# Shaping an antibody around a SPOR domain protein

Let's begin with a leucine. It sits in a loop of our target, a SPOR domain-containing protein from Acidobacteriota, with tyrosine-bearing strands on either side and a helix of charged residues nearby. Our binder is an antibody Fv, with each chain numbered sequentially. Every structure and outcome here is computed, with no affinity measurements behind it.

Target: MLILQSETKFANGRYPSRIVLRQVKSSLYATHIKIMPPDAEPYFILGCYFSKLEEAKANFRKRCEEIGVSTEPDVIFGQNAN

Starting antibody: VH: QVQLQESGPGLVKPSETLSLTCTVSGGSGKFGRYIWGWIRQPPGKGLEWIGSIIPNVGESYNPSLKSRVTISVDTSKNQFSLKMNSMTAADTAVYYCARADPNLIISESEDDEDYGFYWGQGTLVTVSS VL: QSALTQPPSVSGAPGQRVAISCTGSSAYISSSNNLHWYQQLPRTAPKLLIYGVSNRPSGVPDRFSGSQSGTSASLVITGLQPEDEADYFCQSDASSSLATVFGTGTKVTVL

A model of the two together, with the target as the first chain:
Amino acid sequence: MLILQSETKFANGRYPSRIVLRQVKSSLYATHIKIMPPDAEPYFILGCYFSKLEEAKANFRKRCEEIGVSTEPDVIFGQNAN
Amino acid sequence: QVQLQESGPGLVKPSETLSLTCTVSGGSGKFGRYIWGWIRQPPGKGLEWIGSIIPNVGESYNPSLKSRVTISVDTSKNQFSLKMNSMTAADTAVYYCARADPNLIISESEDDEDYGFYWGQGTLVTVSS
Amino acid sequence: QSALTQPPSVSGAPGQRVAISCTGSSAYISSSNNLHWYQQLPRTAPKLLIYGVSNRPSGVPDRFSGSQSGTSASLVITGLQPEDEADYFCQSDASSSLATVFGTGTKVTVL
């Protein structure tokens, strides 16, 4: 289940990518780089794993800073933002 | 079973450029989705990471070597290469190419052997005046 | 700055326990880094022994174990065997990038 994602980073000669935070299963959270090839299915690389959501969020922010992207606003699954 | 084979000159003169190629065979057709790395080991000494690349995703180099190292990849030939400029006697070492799978999620993986580097046989490069 | 530091050598008789430390700063040994161990038999390429601090790949005997506390990790070999005579290296991946570093290496001698 997706919890957070960054804006997409575009770089010359590279696939677009973004940082994501997902709940992998009960009490397991992961941050990844999501790679988005223009002509193939997205895939995830370079995961970090956490038992606590707040640790995963801290890591997500750190990874976003390292590649110079912001959190994408207003991603609410199954519900409109009011 | 995937196999990695280093090829290139075993002897290089001081100040010249080392050029090595790693040829990959027996693997799946997902060459572009792996981490491809170069590591070296001076005789009787430890392992030194040189650099790594994922095709179309990114590359990273050991800061102490970065100014004189380039890694490139040719996905059509299942090959990746190392160029290292300005070789000196201190660069004499066994050079390994290696593969790692960046897609693994520790909690979801069913194949434990893919988390670390899978190494080629290595090739000795001697820098001699 | 400091790399991952290991003792140059350790020794033990067959059946004994040896421990190999891998010490670094929090930049190299933390919850954000993946730590691996490799065994390198004489005149061969390194081979993965332990991944993600404490996990054994298939085919690695359970007498090999890994752990981490603070900025130090440890590889323990119990029931030391003659075939365990090798060099052992730790490795830290930065899980957010391709960057990595190897430890200084430890020669294990079986007496």

That leucine is target Leu46. At the start, heavy Pro102 hydrogen-bonds to it, backbone to backbone, and packs on target Ile45. Heavy CDR-H2 meets target Tyr15, CDR-H3 covers target Tyr49, and light Ser96 rests on target Arg63. We compare each variant with the template, the best design so far.

## Heavy serine 107 to glycine, glutamate 110 to tyrosine, aspartate 112 to proline

This variant is predicted to be neutral, so the template stays. In CDR-H3, heavy position 107 goes from brushing target Val24 to brushing Lys25, while heavy positions 110 and 112 have no lasting contact either way. They probably lie too far out to matter.

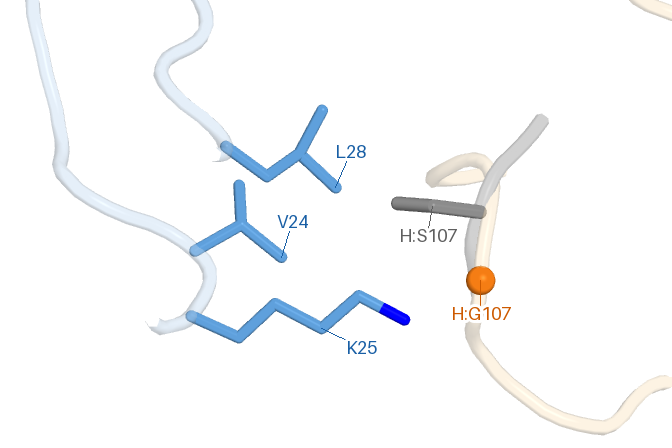
Heavy serine 107 to glycine near target Val24, Lys25 and Leu28, with the old residue gray, the new orange and the target blue. Each close-up shows one of several predicted models, with close polar atoms joined by dashes; the text goes by what most predictions agree on, which may be fewer bonds.

## Heavy asparagine 56 to arginine, glycine 58 to methionine; light alanine 94 to asparagine

The prediction is beneficial, and this becomes our template. In CDR-H2, heavy Arg56 keeps asparagine's backbone bond and packing with target Tyr15, and adds a hydrogen bond to the target Gly13 backbone. Heavy position 58, which only grazed target Arg14, now packs on Leu46, as does light Leu98. Light position 94 makes no steady contact. Arginine's reach and methionine's nonpolar surface could both help, but we cannot separate them.

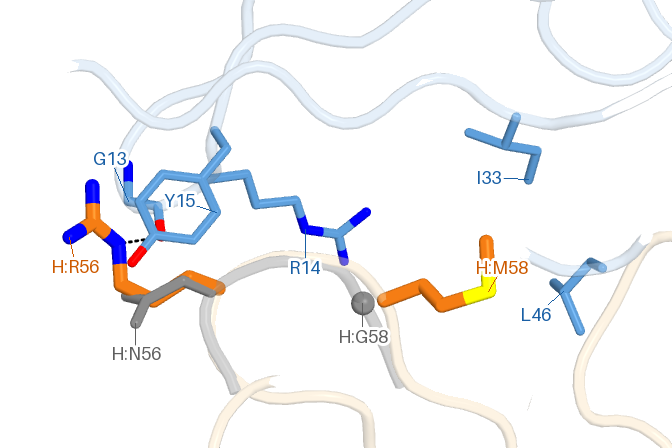
Heavy asparagine 56 to arginine and glycine 58 to methionine, with target Gly13, Tyr15 and Leu46.

## Heavy arginine 33 to serine, leucine 104 to proline, glutamate 108 to leucine

These substitutions are predicted to be deleterious, and we leave them behind. Heavy position 33, in CDR-H1, still packs on target Tyr43, and heavy 108 still skims Val24. Heavy Pro104 loses leucine's packing on target Tyr49, and light Ser96 leaves Arg63. Heavy Asn103 gains hydrogen bonds and heavy Ile105 packs on Tyr49, apparently without compensating.

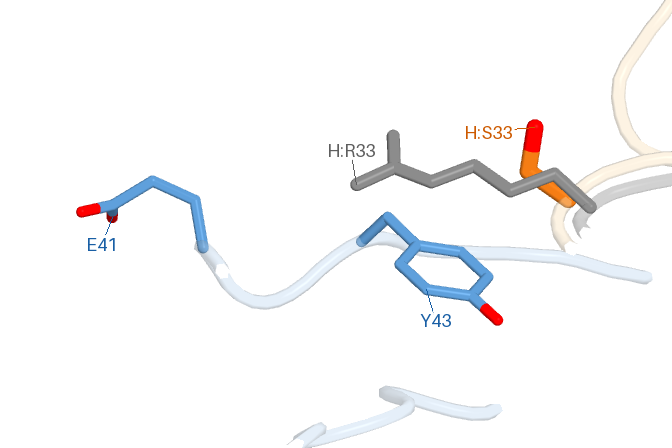
Heavy arginine 33 to serine beside target Glu41 and Tyr43.

## Heavy isoleucine 54 to tyrosine; light serine 32 to tryptophan, serine 95 to glutamate

Here the prediction is strongly deleterious. Yet light touches become packing: heavy Tyr54, in CDR-H2, on target Ile45, and light Glu95, in CDR-L3, on target Cys48. Light position 32 remains out of contact. Crowding or a poorly placed charge is conceivable, but the contacts do not explain the drop.

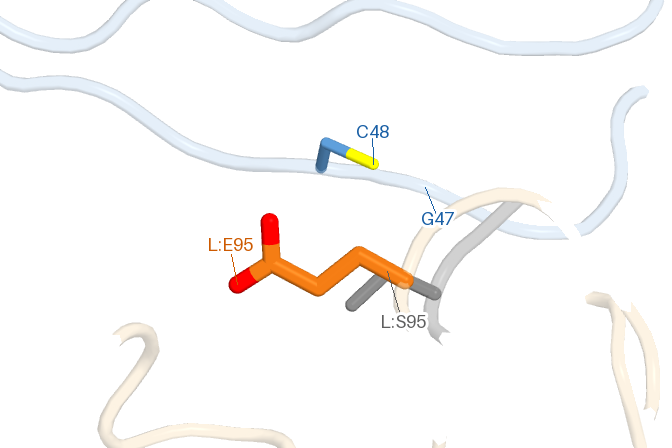
Light serine 95 to glutamate near target Gly47 and Cys48.

## Light leucine 98 to proline

This single substitution is predicted to be deleterious. Light Leu98, in CDR-L3, packs on target Leu46, whereas proline hardly reaches it. Light Ser95 gains a backbone bond to target Arg63 as light Ser96 loses its packing there. The likely cost is a poorer fit between nonpolar side chains.

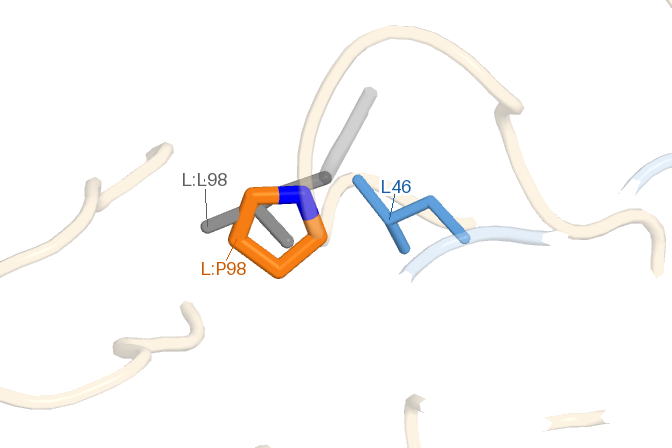
Light leucine 98 to proline at target Leu46.

## Heavy isoleucine 54 to glutamate, leucine 104 to isoleucine, glutamate 108 to lysine

We get a strongly deleterious prediction. Heavy Glu54 gains a hydrogen bond to target Tyr43, but heavy positions 104 and 108 lose contact. Heavy Pro102's backbone bond to target Leu46 goes, as does heavy Ile106's packing on Tyr49. CDR-H3 seems to lose its footing. Both replacements of heavy Ile54 accompany large drops, though neither is tested alone.

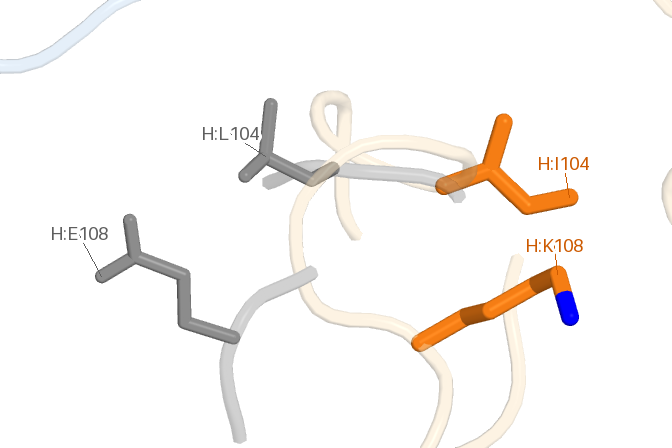
Heavy leucine 104 to isoleucine and glutamate 108 to lysine, with the old binder overlaid on the new pose and no target residue near enough to draw.

## Heavy arginine 33 to tryptophan, proline 102 to glycine, isoleucine 106 to tyrosine

The net effect is predicted to be neutral, and the template stands. The antibody repositions, with heavy Trp33 still on target Tyr43. Heavy Gly102 gives up packing on target Ile45 but bonds to the backbones of both Leu46 and Gly47. Heavy Tyr106 abandons target Leu28 and Tyr49, while heavy Ile54 settles on Ile45 and Leu46. Gains and losses appear to cancel.

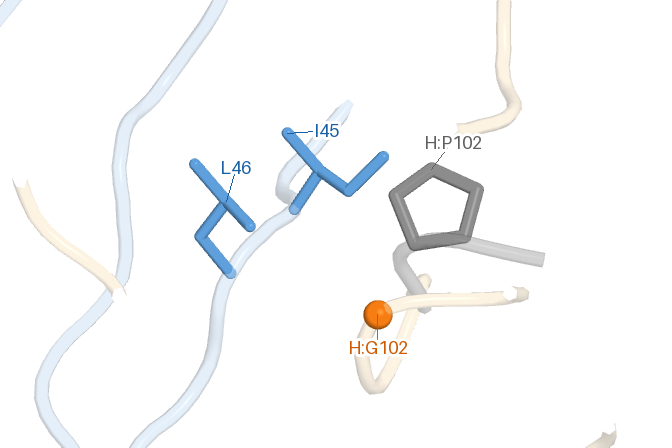
Heavy proline 102 to glycine beside target Ile45 and Leu46.

## Heavy asparagine 103 to valine, leucine 104 to threonine, isoleucine 105 to leucine

Rewriting this stretch of CDR-H3 is predicted to be deleterious. In a shifted pose, heavy position 103 stays marginal and heavy Thr104 only grazes target Tyr49. Heavy Leu105 packs on that tyrosine, replacing a backbone hydrogen bond, but heavy Ile106 comes off it. Heavy Pro102 again loses its bond to target Leu46, which may matter more than heavy Ile54's new packing there.

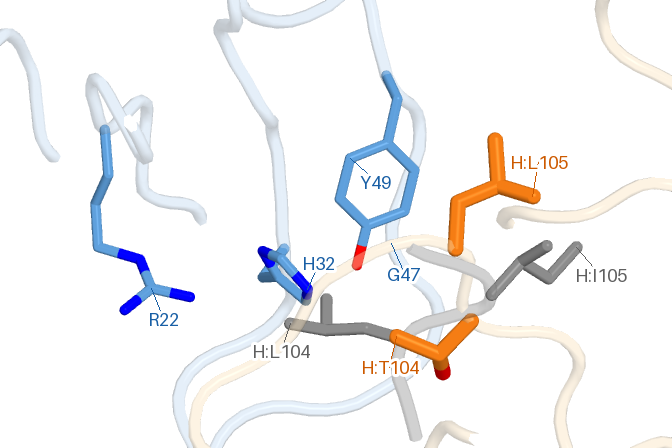
Heavy leucine 104 to threonine and isoleucine 105 to leucine, near target Gly47 and Tyr49.

## Heavy leucine 104 to valine, isoleucine 105 to glycine; light serine 97 to threonine

This combination is predicted to be beneficial, and we carry it forward. Heavy positions 104 and 105 surrender their packing and backbone bond to target Tyr49, and light 97 moves from skimming target Leu46 to skimming Glu66.

Now look at CDR-L1. As the pose shifts, light Ser30 hydrogen-bonds to target Lys62, while light Ser31 packs on target Phe50 and bonds through its backbone to Asn59. Light Ser96 loses its packing on Arg63. Perhaps a slimmer CDR-H3 lets the light chain approach the helix, though no substitution is isolated.

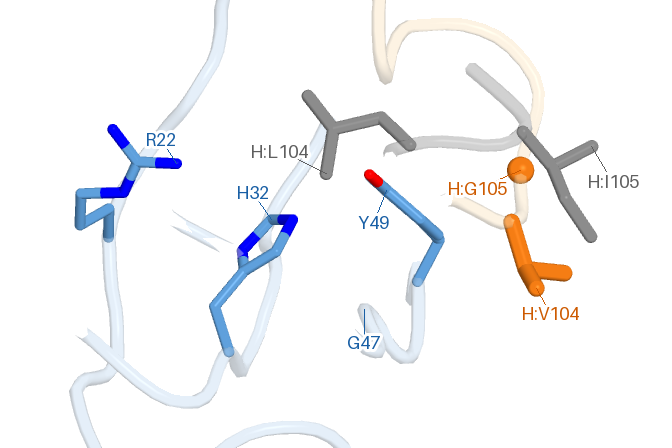
Heavy leucine 104 to valine and isoleucine 105 to glycine, near target Gly47 and Tyr49.

## Light serine 32 to valine

Valine is predicted to be deleterious. It trades light Ser32's hydrogen bond to target Glu66 for packing on Lys62, and light Ser30 and Ser31 lose contacts with target Lys62, Phe50 and Asn59. A small hydroxyl side chain seems better suited to this polar helix.

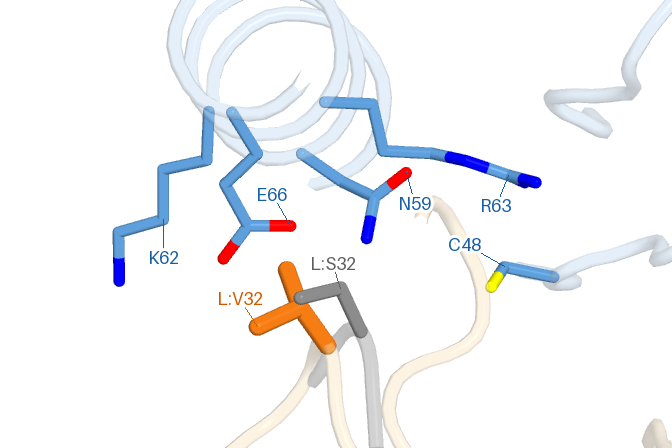
Light serine 32 to valine among target Asn59, Lys62 and Glu66.

## Heavy arginine 56 to tryptophan, asparagine 103 to isoleucine; light serine 32 to aspartate

The predicted outcome is strongly deleterious. Heavy Trp56 holds target Tyr15 but loses the Gly13 bond, and heavy Ile103 now packs on target Tyr49. Light Asp32 exchanges target Glu66 for a hydrogen bond to Asn59 and a salt bridge with Lys62. That sounds attractive, but the pose moves, and heavy Pro102 and light Ser30 and Ser31 all lose hydrogen bonds, plausibly outweighing it.

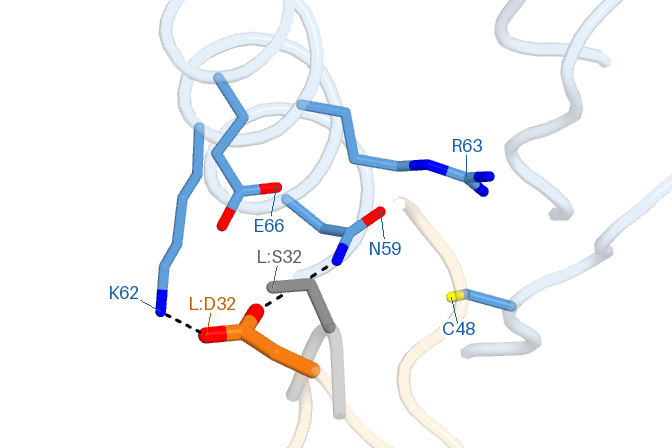
Light serine 32 to aspartate among target Asn59, Lys62 and Glu66.

## Heavy isoleucine 35 to alanine, tyrosine 115 to asparagine; light leucine 98 to tyrosine

This variant is predicted to be deleterious. All three positions border target Leu46. Light Tyr98 still packs there, but the smaller heavy residues, in CDR-H1 and CDR-H3, lose their faint touch. Light Ser30 and Ser31 also lose hydrogen bonds to the helix. Thinner cover around the target's leucine may contribute.

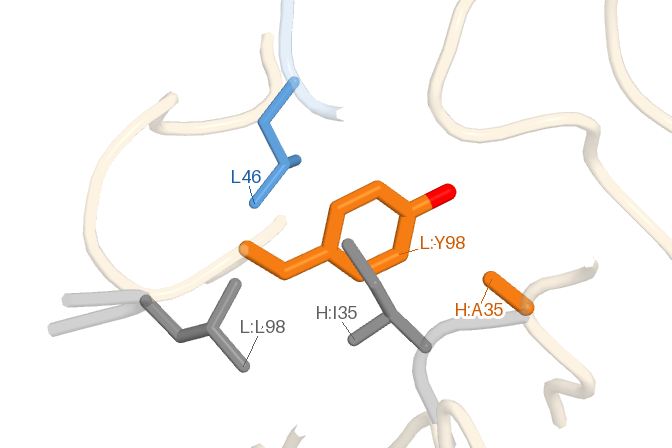
Light leucine 98 to tyrosine and heavy isoleucine 35 to alanine around target Leu46.

## Light serine 96 to threonine

One added methyl group is predicted to be beneficial, giving us a new template. Like serine, light Thr96 hydrogen-bonds to target Arg63 and Glu66 and packs on Glu66. Light Ser30 and Ser31 actually lose hydrogen bonds, so the contacts do not account for the gain. Threonine's branching might steady CDR-L3.

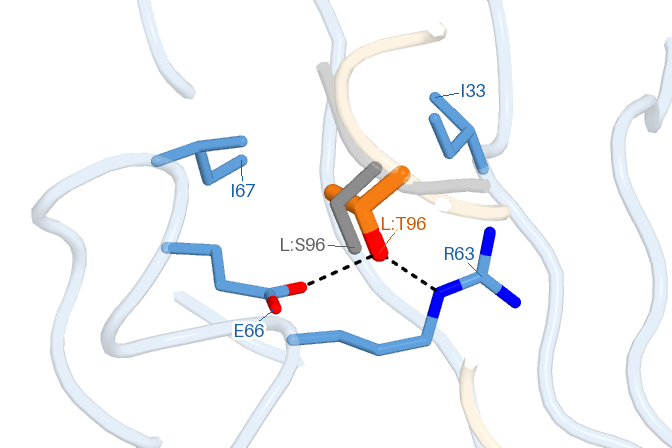
Light serine 96 to threonine with target Ile33, Arg63, Glu66 and Ile67.

## Heavy arginine 56 to valine, valine 57 to proline, asparagine 103 to alanine

Together these are predicted to be deleterious. Heavy position 56 loses its hold on target Gly13 and Tyr15, heavy 57 leaves target Ile35, and heavy 103 remains peripheral. The antibody shifts, taking heavy Pro102 from target Ile45 and Leu46 over to Tyr49. Losing both the CDR-H2 and CDR-H3 anchors is the likely explanation.

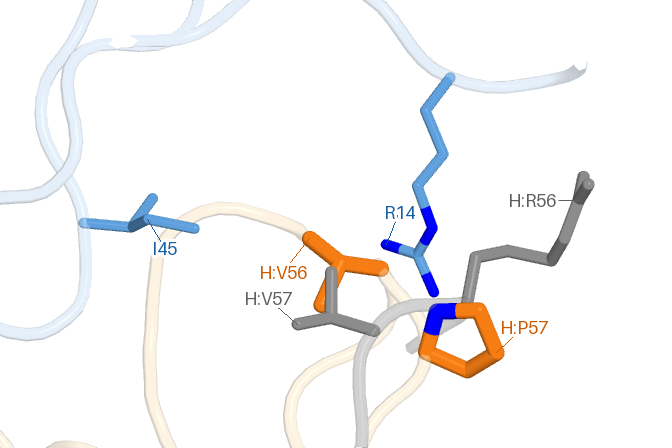
Heavy arginine 56 to valine and valine 57 to proline near target Arg14 and Ile45, with the old binder overlaid on the new pose.

## Light leucine 98 to phenylalanine

Phenylalanine is predicted to be deleterious, so the template stays. Although larger, it only grazes target Leu46, where leucine packs. With proline also faring worse, and tyrosine doing so in combination, we can infer that shape matters more than bulk here.

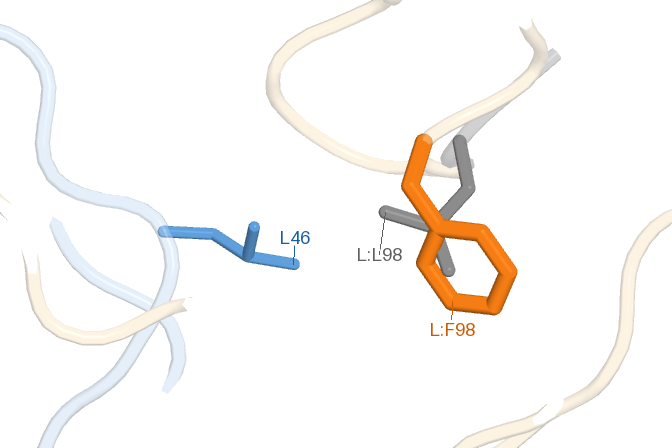
Light leucine 98 to phenylalanine at target Leu46.

## What this target wants from a binder

Our best design is predicted to be far better than the start, with a confidently modelled interface. It carries heavy Arg56, Met58, Val104 and Gly105, and light Asn94, Thr96 and Thr97.

Final antibody: VH: QVQLQESGPGLVKPSETLSLTCTVSGGSGKFGRYIWGWIRQPPGKGLEWIGSIIPRVMESYNPSLKSRVTISVDTSKNQFSLKMNSMTAADTAVYYCARADPNVGISESEDDEDYGFYWGQGTLVTVSS VL: QSALTQPPSVSGAPGQRVAISCTGSSAYISSSNNLHWYQQLPRTAPKLLIYGVSNRPSGVPDRFSGSQSGTSASLVITGLQPEDEADYFCQSDNSTTLATVFGTGTKVTVL

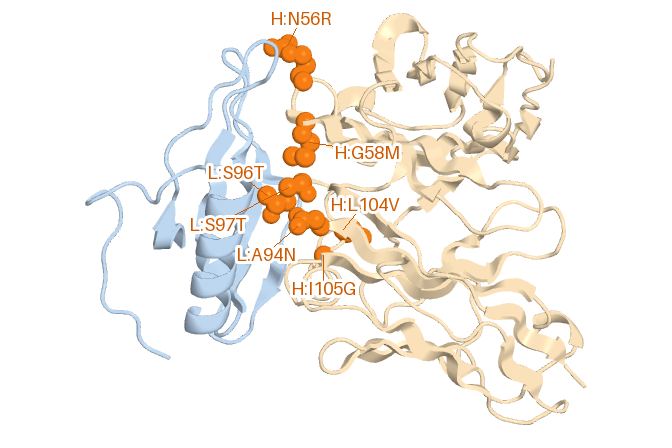
The final complex, with the target pale blue, the binder pale orange and side chains that differ from the start as orange spheres.

So we return to target Leu46. The predictions favor surrounding it with nonpolar side chains, from heavy Met58, heavy Pro102 and light Leu98, while pairing its backbone with heavy position 102. Every variant that loses this bond fares worse.

On the heavy side, they favor a long hydrogen-bond donor at 56 for the target's Gly13 and Tyr15 loop, and smaller residues at 104 and 105, although these all arrive in combinations. Heavy Arg33, Val57 and Ile106 supply packing on target Tyr43, Ile35 and Tyr49.

Against the target helix, they favor small, uncharged polar residues: light Ser32 at Asn59 and Lys62, and light Asn94, Ser95 and Thr96 at Arg63 and Glu66.

They disfavor rings at light 98, valine at light 32 and, less certainly, bulk or charge at heavy 54. Above all, avoid gaining one attractive contact at the expense of the backbone pairing with target Leu46.